The target is a stress-response A/B barrel domain-containing protein from Fusarium: MANRIHRITMFKMPSKDDQAVLLEQYNKLSANQQKDGKPYILSMVVGAADEDARSQGYHFVSKTEFASMEDMKYYDDECKAHNDLKTAVKTLGVQGVLTIYFKPQAIGGVDNA

The starting binder is an antibody Fv: VH: EVQLVQSGAEVKKPGESLKISCKGSGYTSTRYLMHWVRQAPGQRLEWMGSINSSDGKPAYNQKFKDRFVFSLDTSVSTAYLQISSLKAEDTAVYYCARHTNTAMEYWGQGTTVTVSS VL: DIQMTQSPSSVSASVGDRVTITCSASQGVYGDLNWYQQKPGKAPKLLIYHAKYLESGVPSRFSGSGSGTDFTLTISSLQPEDFATYYCQYDNLFYSTFGGGTKLEIK

Modelled complex:
């Protein structure tokens, strides 16, 4: 398994209509993301959170995977498709954002065994 | 064509209040982020805060958490800045600016406020 | 809080000159950096967004570059209408701040 960088971004966003707009923006990100003319985001999974008291007010999550820290830095600093998403989010009712990233230290599950 | 038209110049005495309006036209989205920016004579641009039409919640620069209130009336596409207990240092030009899919692309013409005895 | 430092504070130049203005952030800003032009008595005008993208209608002699903490606005060949004050801006989801400005004057 390559040493991928895993990244989670979660949004506090109570409006369902705004969540639908954000989902559309992530679909555009998936379609348009590129580095040197090639797609570089290895995996992207995005969705609205189901209701649960443990969610602590987070309503929406994206999980992305990158081949390297260099690619994640490109995503943050240079990626046009991601910059377009960041700008679109500014018109949405966002009350908080959490971003964490990590390298896997344990890997499991029946699909990965 | 997006336009932002602000209310006219104000001359006030210390301790008075005022309310600046910023009326927008030419945009079709009900989602927007309106910023307020201050510029004292000869000074830099200073971000005061913003208000989001989606939830009506303002975000204030810490410097402007007191005496400054942002509000919206979406039925007439107008944002408001209310300043209470005016001080001489409030003398400035006040701009509204609408954030688009790029940045603060559209700006009002500015409202000059003079606070003097 | 992130501090934005512009330099120089002023520059004198002639029509046709190449001019470079810098903006430094006290910490990484993830490319959330914009440039504005302001002429006396007028509202600012957006030039560059996301560090390097040219706003519609802005002449191609303007360009932006940089990443992380250090950013540059370049005017490749000055025109008479370019004499103005230029501001960088950090443009975060919850907070924004402007640099101190750079006044570009005719020599």

The site is mostly a helical stretch from Asp76 to Thr91, plus the loop and strand running on to Val97 and a patch around Asp18. Binder residues carry H: or L: for the heavy or light chain, numbered sequentially along each, and target residues have no prefix. Nothing here is measured: structures and binding effects are all computed predictions. Each step modifies the parent, the best design so far.

Step 1 pairs L:Asp91Lys with L:Leu93Ile in CDR-L3. The aspartate makes a salt bridge and backbone hydrogen bond to Lys90, while the leucine rests against Val89, Lys90 and Val94. Basically, these swaps push predicted binding sharply downward. No reliable pose emerges. Lysine facing lysine is a plausible cause, though isoleucine may contribute.

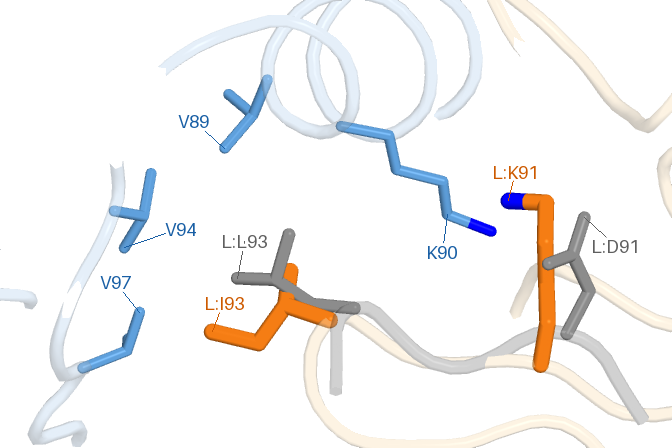
L:Asp91Lys and L:Leu93Ile laid onto the parent's pose near Val89, Lys90 and Val94, with old side chains gray, new ones orange and target residues blue. These views use one predicted model apiece and draw its polar contacts as dashes; the text counts only contacts that most of the models share.

Step 2 is L:Asn92Gly, at a residue that only grazes Lys90. With this variant, binding is expected to increase, and it becomes the parent. Glycine also just grazes Lys90, while L:Ser67 gains contact with Asp77 and L:Leu93 leaves Val94. The contacts offer no clear explanation, but glycine may let the loop settle more comfortably.

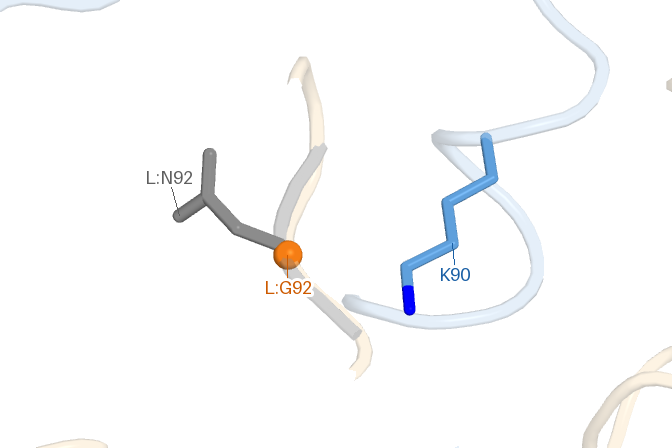
L:Asn92Gly beside Lys90.

Step 3 combines H:Asn101Ala and H:Thr102Asn, both at the fringe of Thr87, with L:Asp91Ala at the Lys90 salt bridge. Predicted call: little change in binding, so the parent stays. L:Ala91 keeps only the backbone hydrogen bond, while H:Ala101 and H:His99 gain hydrogen bonds to Thr87. These may offset the missing salt bridge.

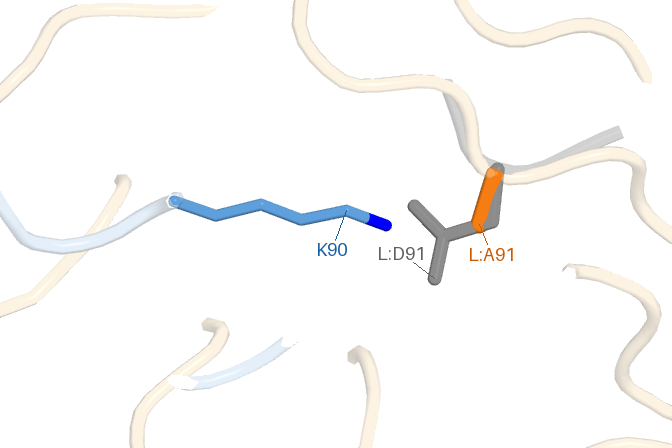
L:Asp91Ala beside Lys90.

Step 4 tries H:Asn52Asp, where the asparagine hydrogen-bonds to the backbone of Lys90 and Leu92. Basically, the swap nudges nothing in its favor: predicted binding goes down, and it is dropped. Aspartate finds no stable contact, and H:Ser54 loses its bond to Asp18. A negative charge that cannot donate hydrogen bonds probably sits poorly near backbone carbonyls.

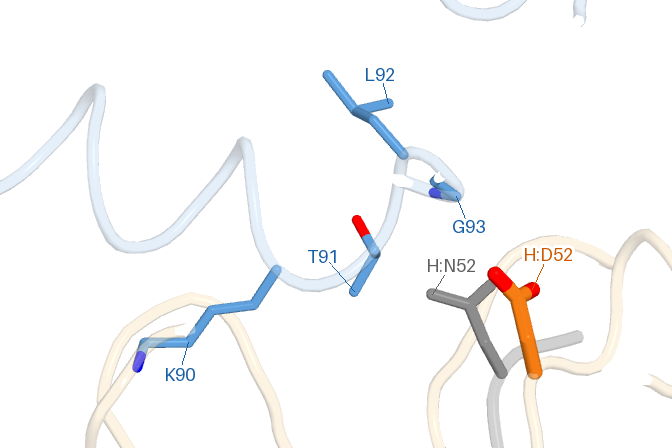
H:Asn52Asp near Lys90, Thr91, Leu92 and Gly93.

Step 5 is L:Leu93Phe, at a side chain lying against Val89 and Lys90. Binding is expected to stay level with the parent, which is retained. The ring also reaches Lys86 and Val97, so there seems to be room here but little reward for filling it.

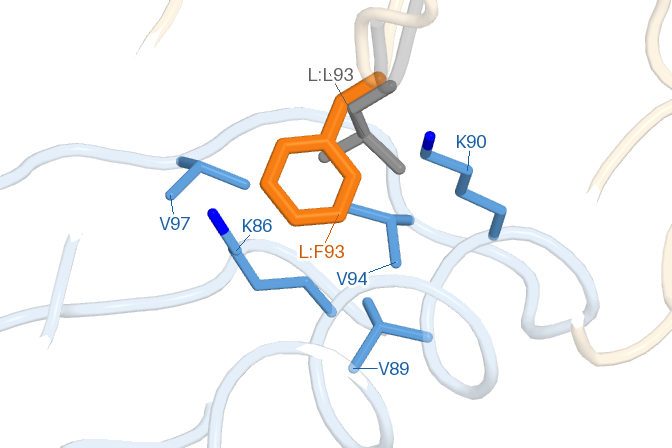
L:Leu93Phe among Lys86, Val89, Lys90 and Val97.

Step 6 brings H:Ser54Thr, L:Tyr49Arg and L:Leu93Tyr. The serine hydrogen-bonds to Asp18, the framework tyrosine skims Lys80, and the leucine contacts Val89 and Lys90. Predicted call: reduced binding, and none is kept. L:Tyr93 extends to Val97, but H:Thr54 loses the Asp18 bond. L:Arg49 pairs with Asp84 while bringing positive charge close to Lys80. The lost bond and the repulsion are both plausible costs.

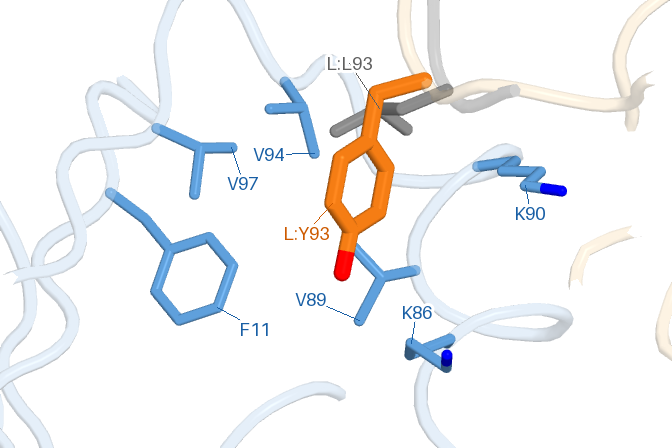
L:Leu93Tyr near Phe11, Val89, Lys90 and Val97.

Step 7 makes H:Asn52Ser, H:Asn101Val and L:Asn92's replacement Gly92 into tyrosine (L:Gly92Tyr). H:Asn52 bonds to the target backbone at Lys90 and Leu92, while the others lightly touch Thr87 and Lys90, respectively. Basically, the trio sends predicted binding far downward and is discarded. There is no trustworthy pose to inspect. Tyrosine might strain a loop that favors glycine, but no swap is isolated.

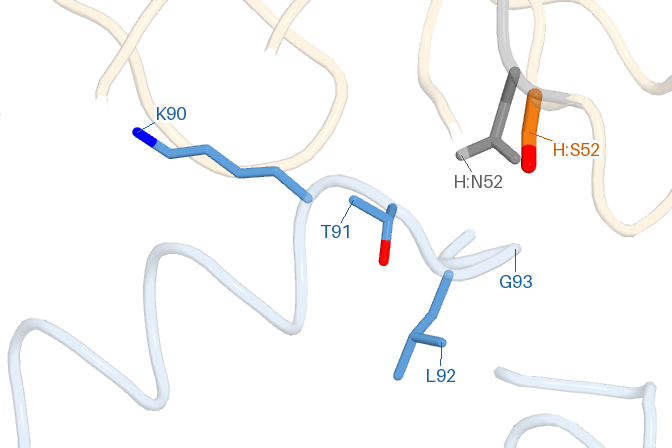
H:Asn52Ser near Lys90, Thr91, Leu92 and Gly93.

Step 8 groups L:Tyr30Arg, L:Asp32Gln and L:Phe94Glu. The tyrosine contacts Asp76 and Lys86, the aspartate forms a salt bridge with Lys86, and the phenylalanine covers Val94 through Val97. Binding is expected to hold level, leaving the parent in place. L:Arg30 preserves the tyrosine's contacts and L:Gln32 hydrogen-bonds to Asn83 and Lys90. L:Glu94 disengages, and CDR-L2 loses its hold on Glu78. The contacts do not explain why these losses cost so little.

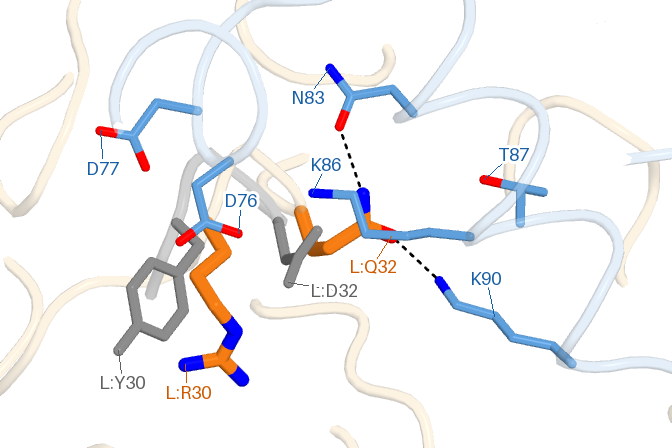
L:Tyr30Arg and L:Asp32Gln near Asp76, Asn83, Lys86 and Lys90.

Step 9 joins H:Asn52Gly, L:Tyr30Phe and L:Asp91Leu. At stake are the backbone bonds to Lys90 and Leu92, the contacts with Asp76 and Lys86, and the Lys90 salt bridge. Predicted call: binding is about the same, so the parent stands. L:Phe30 keeps its contacts without the hydroxyl. L:Leu91 leans on Lys90, and L:Asp32 picks up a salt bridge to that lysine, perhaps compensating. H:Gly52 has no lasting contact, suggesting that step 4 suffers from the added charge more than the missing bonds.

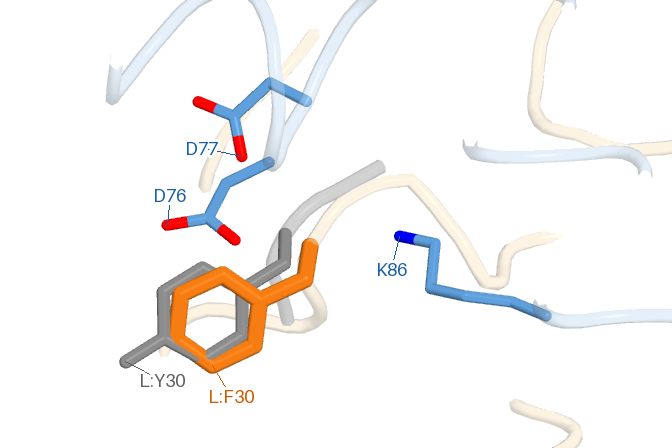
L:Tyr30Phe near Asp76, Asp77 and Lys86.

Step 10 tests H:Arg31Thr, L:Tyr49Phe and L:Asp91Ser. The arginine pairs with Asp18, the tyrosine brushes Lys80, and the aspartate pairs with Lys90. Basically, this set drives predicted binding steeply down and is abandoned. H:Thr31 only skims Thr91, L:Phe49 has no stable contact, and L:Ser91 hydrogen-bonds to Lys90. Both salt bridges are gone. Since other variants tolerate a neutral L:91, losing H:Arg31 is the likelier culprit, though that is an inference.

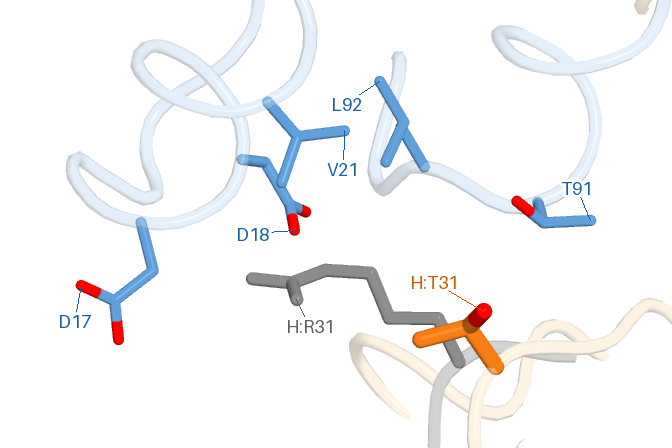
H:Arg31Thr near Asp18, Val21 and Thr91.

Step 11 combines H:Ser54Arg, L:His50Tyr and L:Tyr53Glu. The serine bonds to Asp18, the histidine contacts Asn83 and Thr87, and the tyrosine rests on Lys80 while bonding to the Glu78 backbone. Binding is expected to increase, and all three enter the new parent. H:Arg54 forms a salt bridge with Asp18. L:Tyr50 lies across Lys80, Asn83 and Asp84, with hydrogen bonds to Asn83, Asp84 and Thr87. Its larger ring and hydroxyl seem well suited to this polar helix face. L:Glu53 hardly reaches Lys80, and H:Asn52 gives up its backbone bonds.

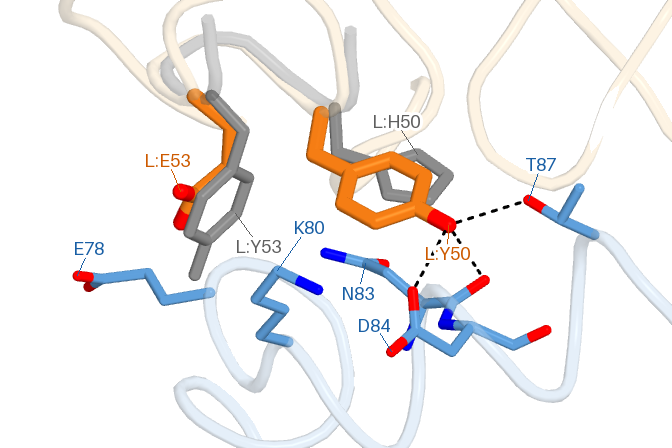
L:His50Tyr and L:Tyr53Glu near Glu78, Lys80, Asn83, Asp84 and Thr87.

Step 12 pairs L:Lys52Arg with L:Glu53Tyr. The lysine makes a salt bridge with Glu78, and the glutamate sits at the edge of Lys80. Predicted call: enhanced binding, making this the parent. Arginine keeps the salt bridge and adds packing against Glu78. The restored tyrosine regains the Glu78 backbone and Lys80, which L:Tyr49 now also contacts closely. A snugger fit around both residues probably helps, but the swaps cannot be credited separately.

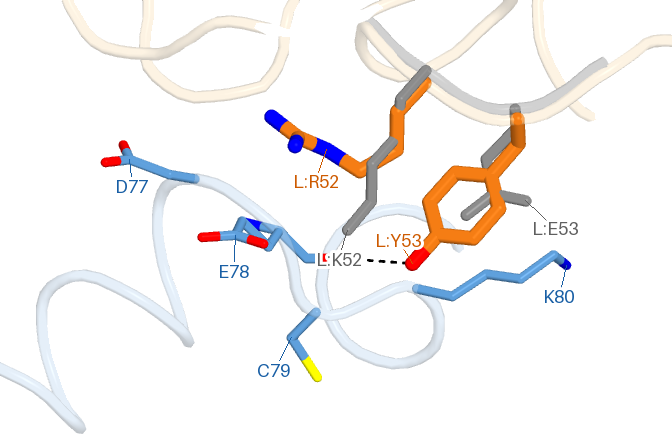
L:Lys52Arg and L:Glu53Tyr near Glu78 and Lys80.

Step 13 is L:Tyr50Ile, at the ring spanning Lys80, Asn83, Asp84 and Thr87. Basically, it pushes predicted binding downward, so tyrosine stays. Isoleucine touches Asn83 and Thr87 but loses the hydrogen bonds, and L:Gly31 lets go of Asp76. Hydrophobic bulk alone appears insufficient here.

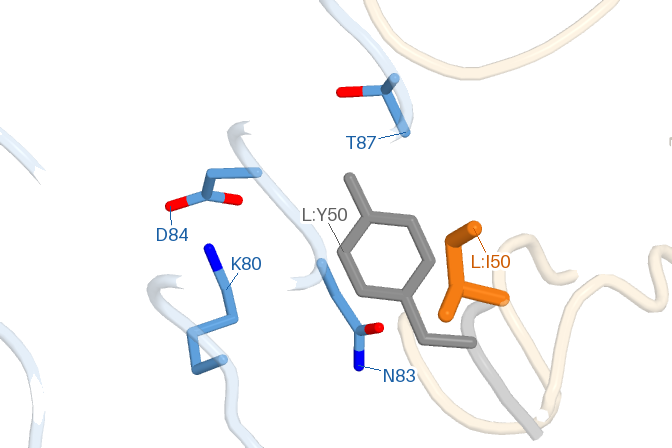
L:Tyr50Ile near Lys80, Asn83, Asp84 and Thr87.

Step 14 couples H:Thr102Trp with L:Phe94Gln. The threonine grazes Thr87, and the phenylalanine lies on Val94 and Gln95. Binding is expected to fall sharply, and neither is kept. Tryptophan only brushes Lys80, Asp84 and Thr87, glutamine scarcely meets Val94, and the L:Gly31 bond to Asp76 disappears. Step 8 tolerates losing the phenylalanine, so the bulky tryptophan may be disturbing the fit, alone or with glutamine.

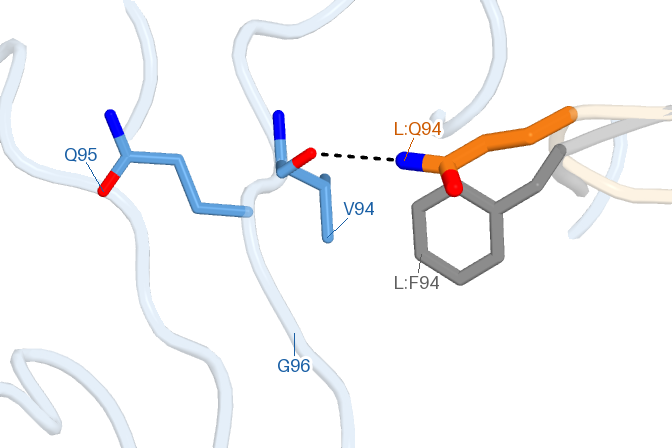
L:Phe94Gln near Val94, Gln95 and Gly96.

Step 15 tries H:Arg54Ile, where arginine pairs with Asp18 and bonds to the Thr91 backbone. Predicted call: essentially unchanged binding, so arginine remains. Isoleucine makes no lasting contact, while H:Arg31 gains a hydrogen bond to Thr91. The salt bridge looks dispensable, which points toward L:Tyr50 as the main contributor in step 11.

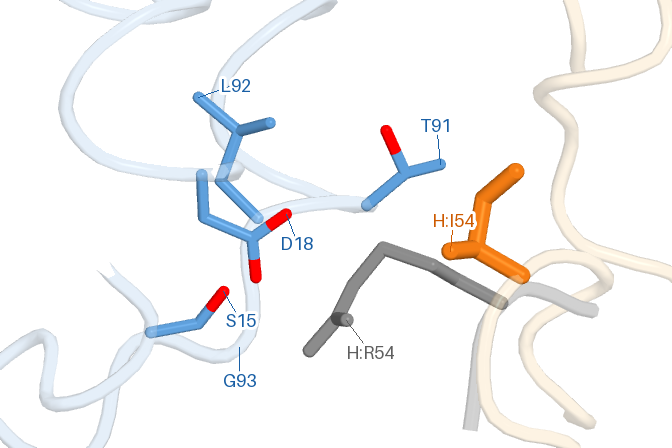
H:Arg54Ile near Asp18, Thr91 and Gly93.

The best design comes from step 12 and carries H:Ser54Arg, L:His50Tyr, L:Lys52Arg and L:Asn92Gly. It has a confidently modelled interface and is predicted to bind far better than the start: VH: EVQLVQSGAEVKKPGESLKISCKGSGYTSTRYLMHWVRQAPGQRLEWMGSINSRDGKPAYNQKFKDRFVFSLDTSVSTAYLQISSLKAEDTAVYYCARHTNTAMEYWGQGTTVTVSS VL: DIQMTQSPSSVSASVGDRVTITCSASQGVYGDLNWYQQKPGKAPKLLIYYARYLESGVPSRFSGSGSGTDFTLTISSLQPEDFATYYCQYDGLFYSTFGGGTKLEIK

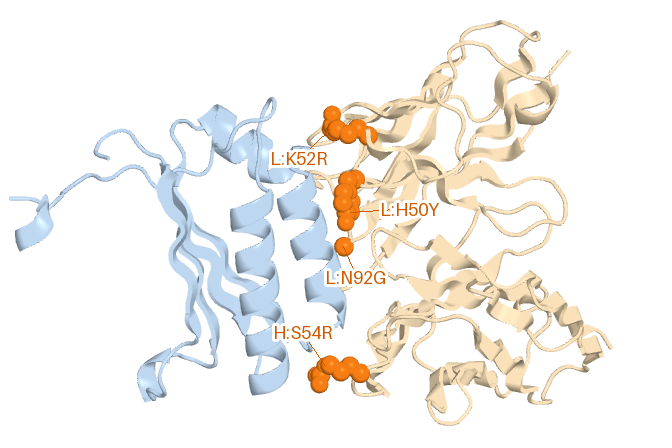
The final complex, with the target pale blue, the binder pale orange and side chains that differ from the start as orange spheres.

Against this target, the predictions favor a light chain fitted closely to the helical stretch. The clearest preferences are tyrosine at L:50, for packing and hydrogen bonding around Asn83, Asp84 and Thr87, and glycine at L:92. Arginine at L:52 and tyrosine at L:53 work together around Glu78 and Lys80. Aspartates at L:32 and L:91 complement Lys86 and Lys90, while hydrophobic L:93 and L:94 cover Val89 and Val94, though all four can change in some combinations. H:Arg31, which ends up against Val21, looks worth keeping, whereas H:54 is more forgiving.

The predictions argue against aspartate at H:52 and isoleucine at L:50. With less certainty, since these swaps come in groups, they also disfavor positive charge at L:49 or L:91, facing the target's lysines, and large aromatics at L:92 or H:102.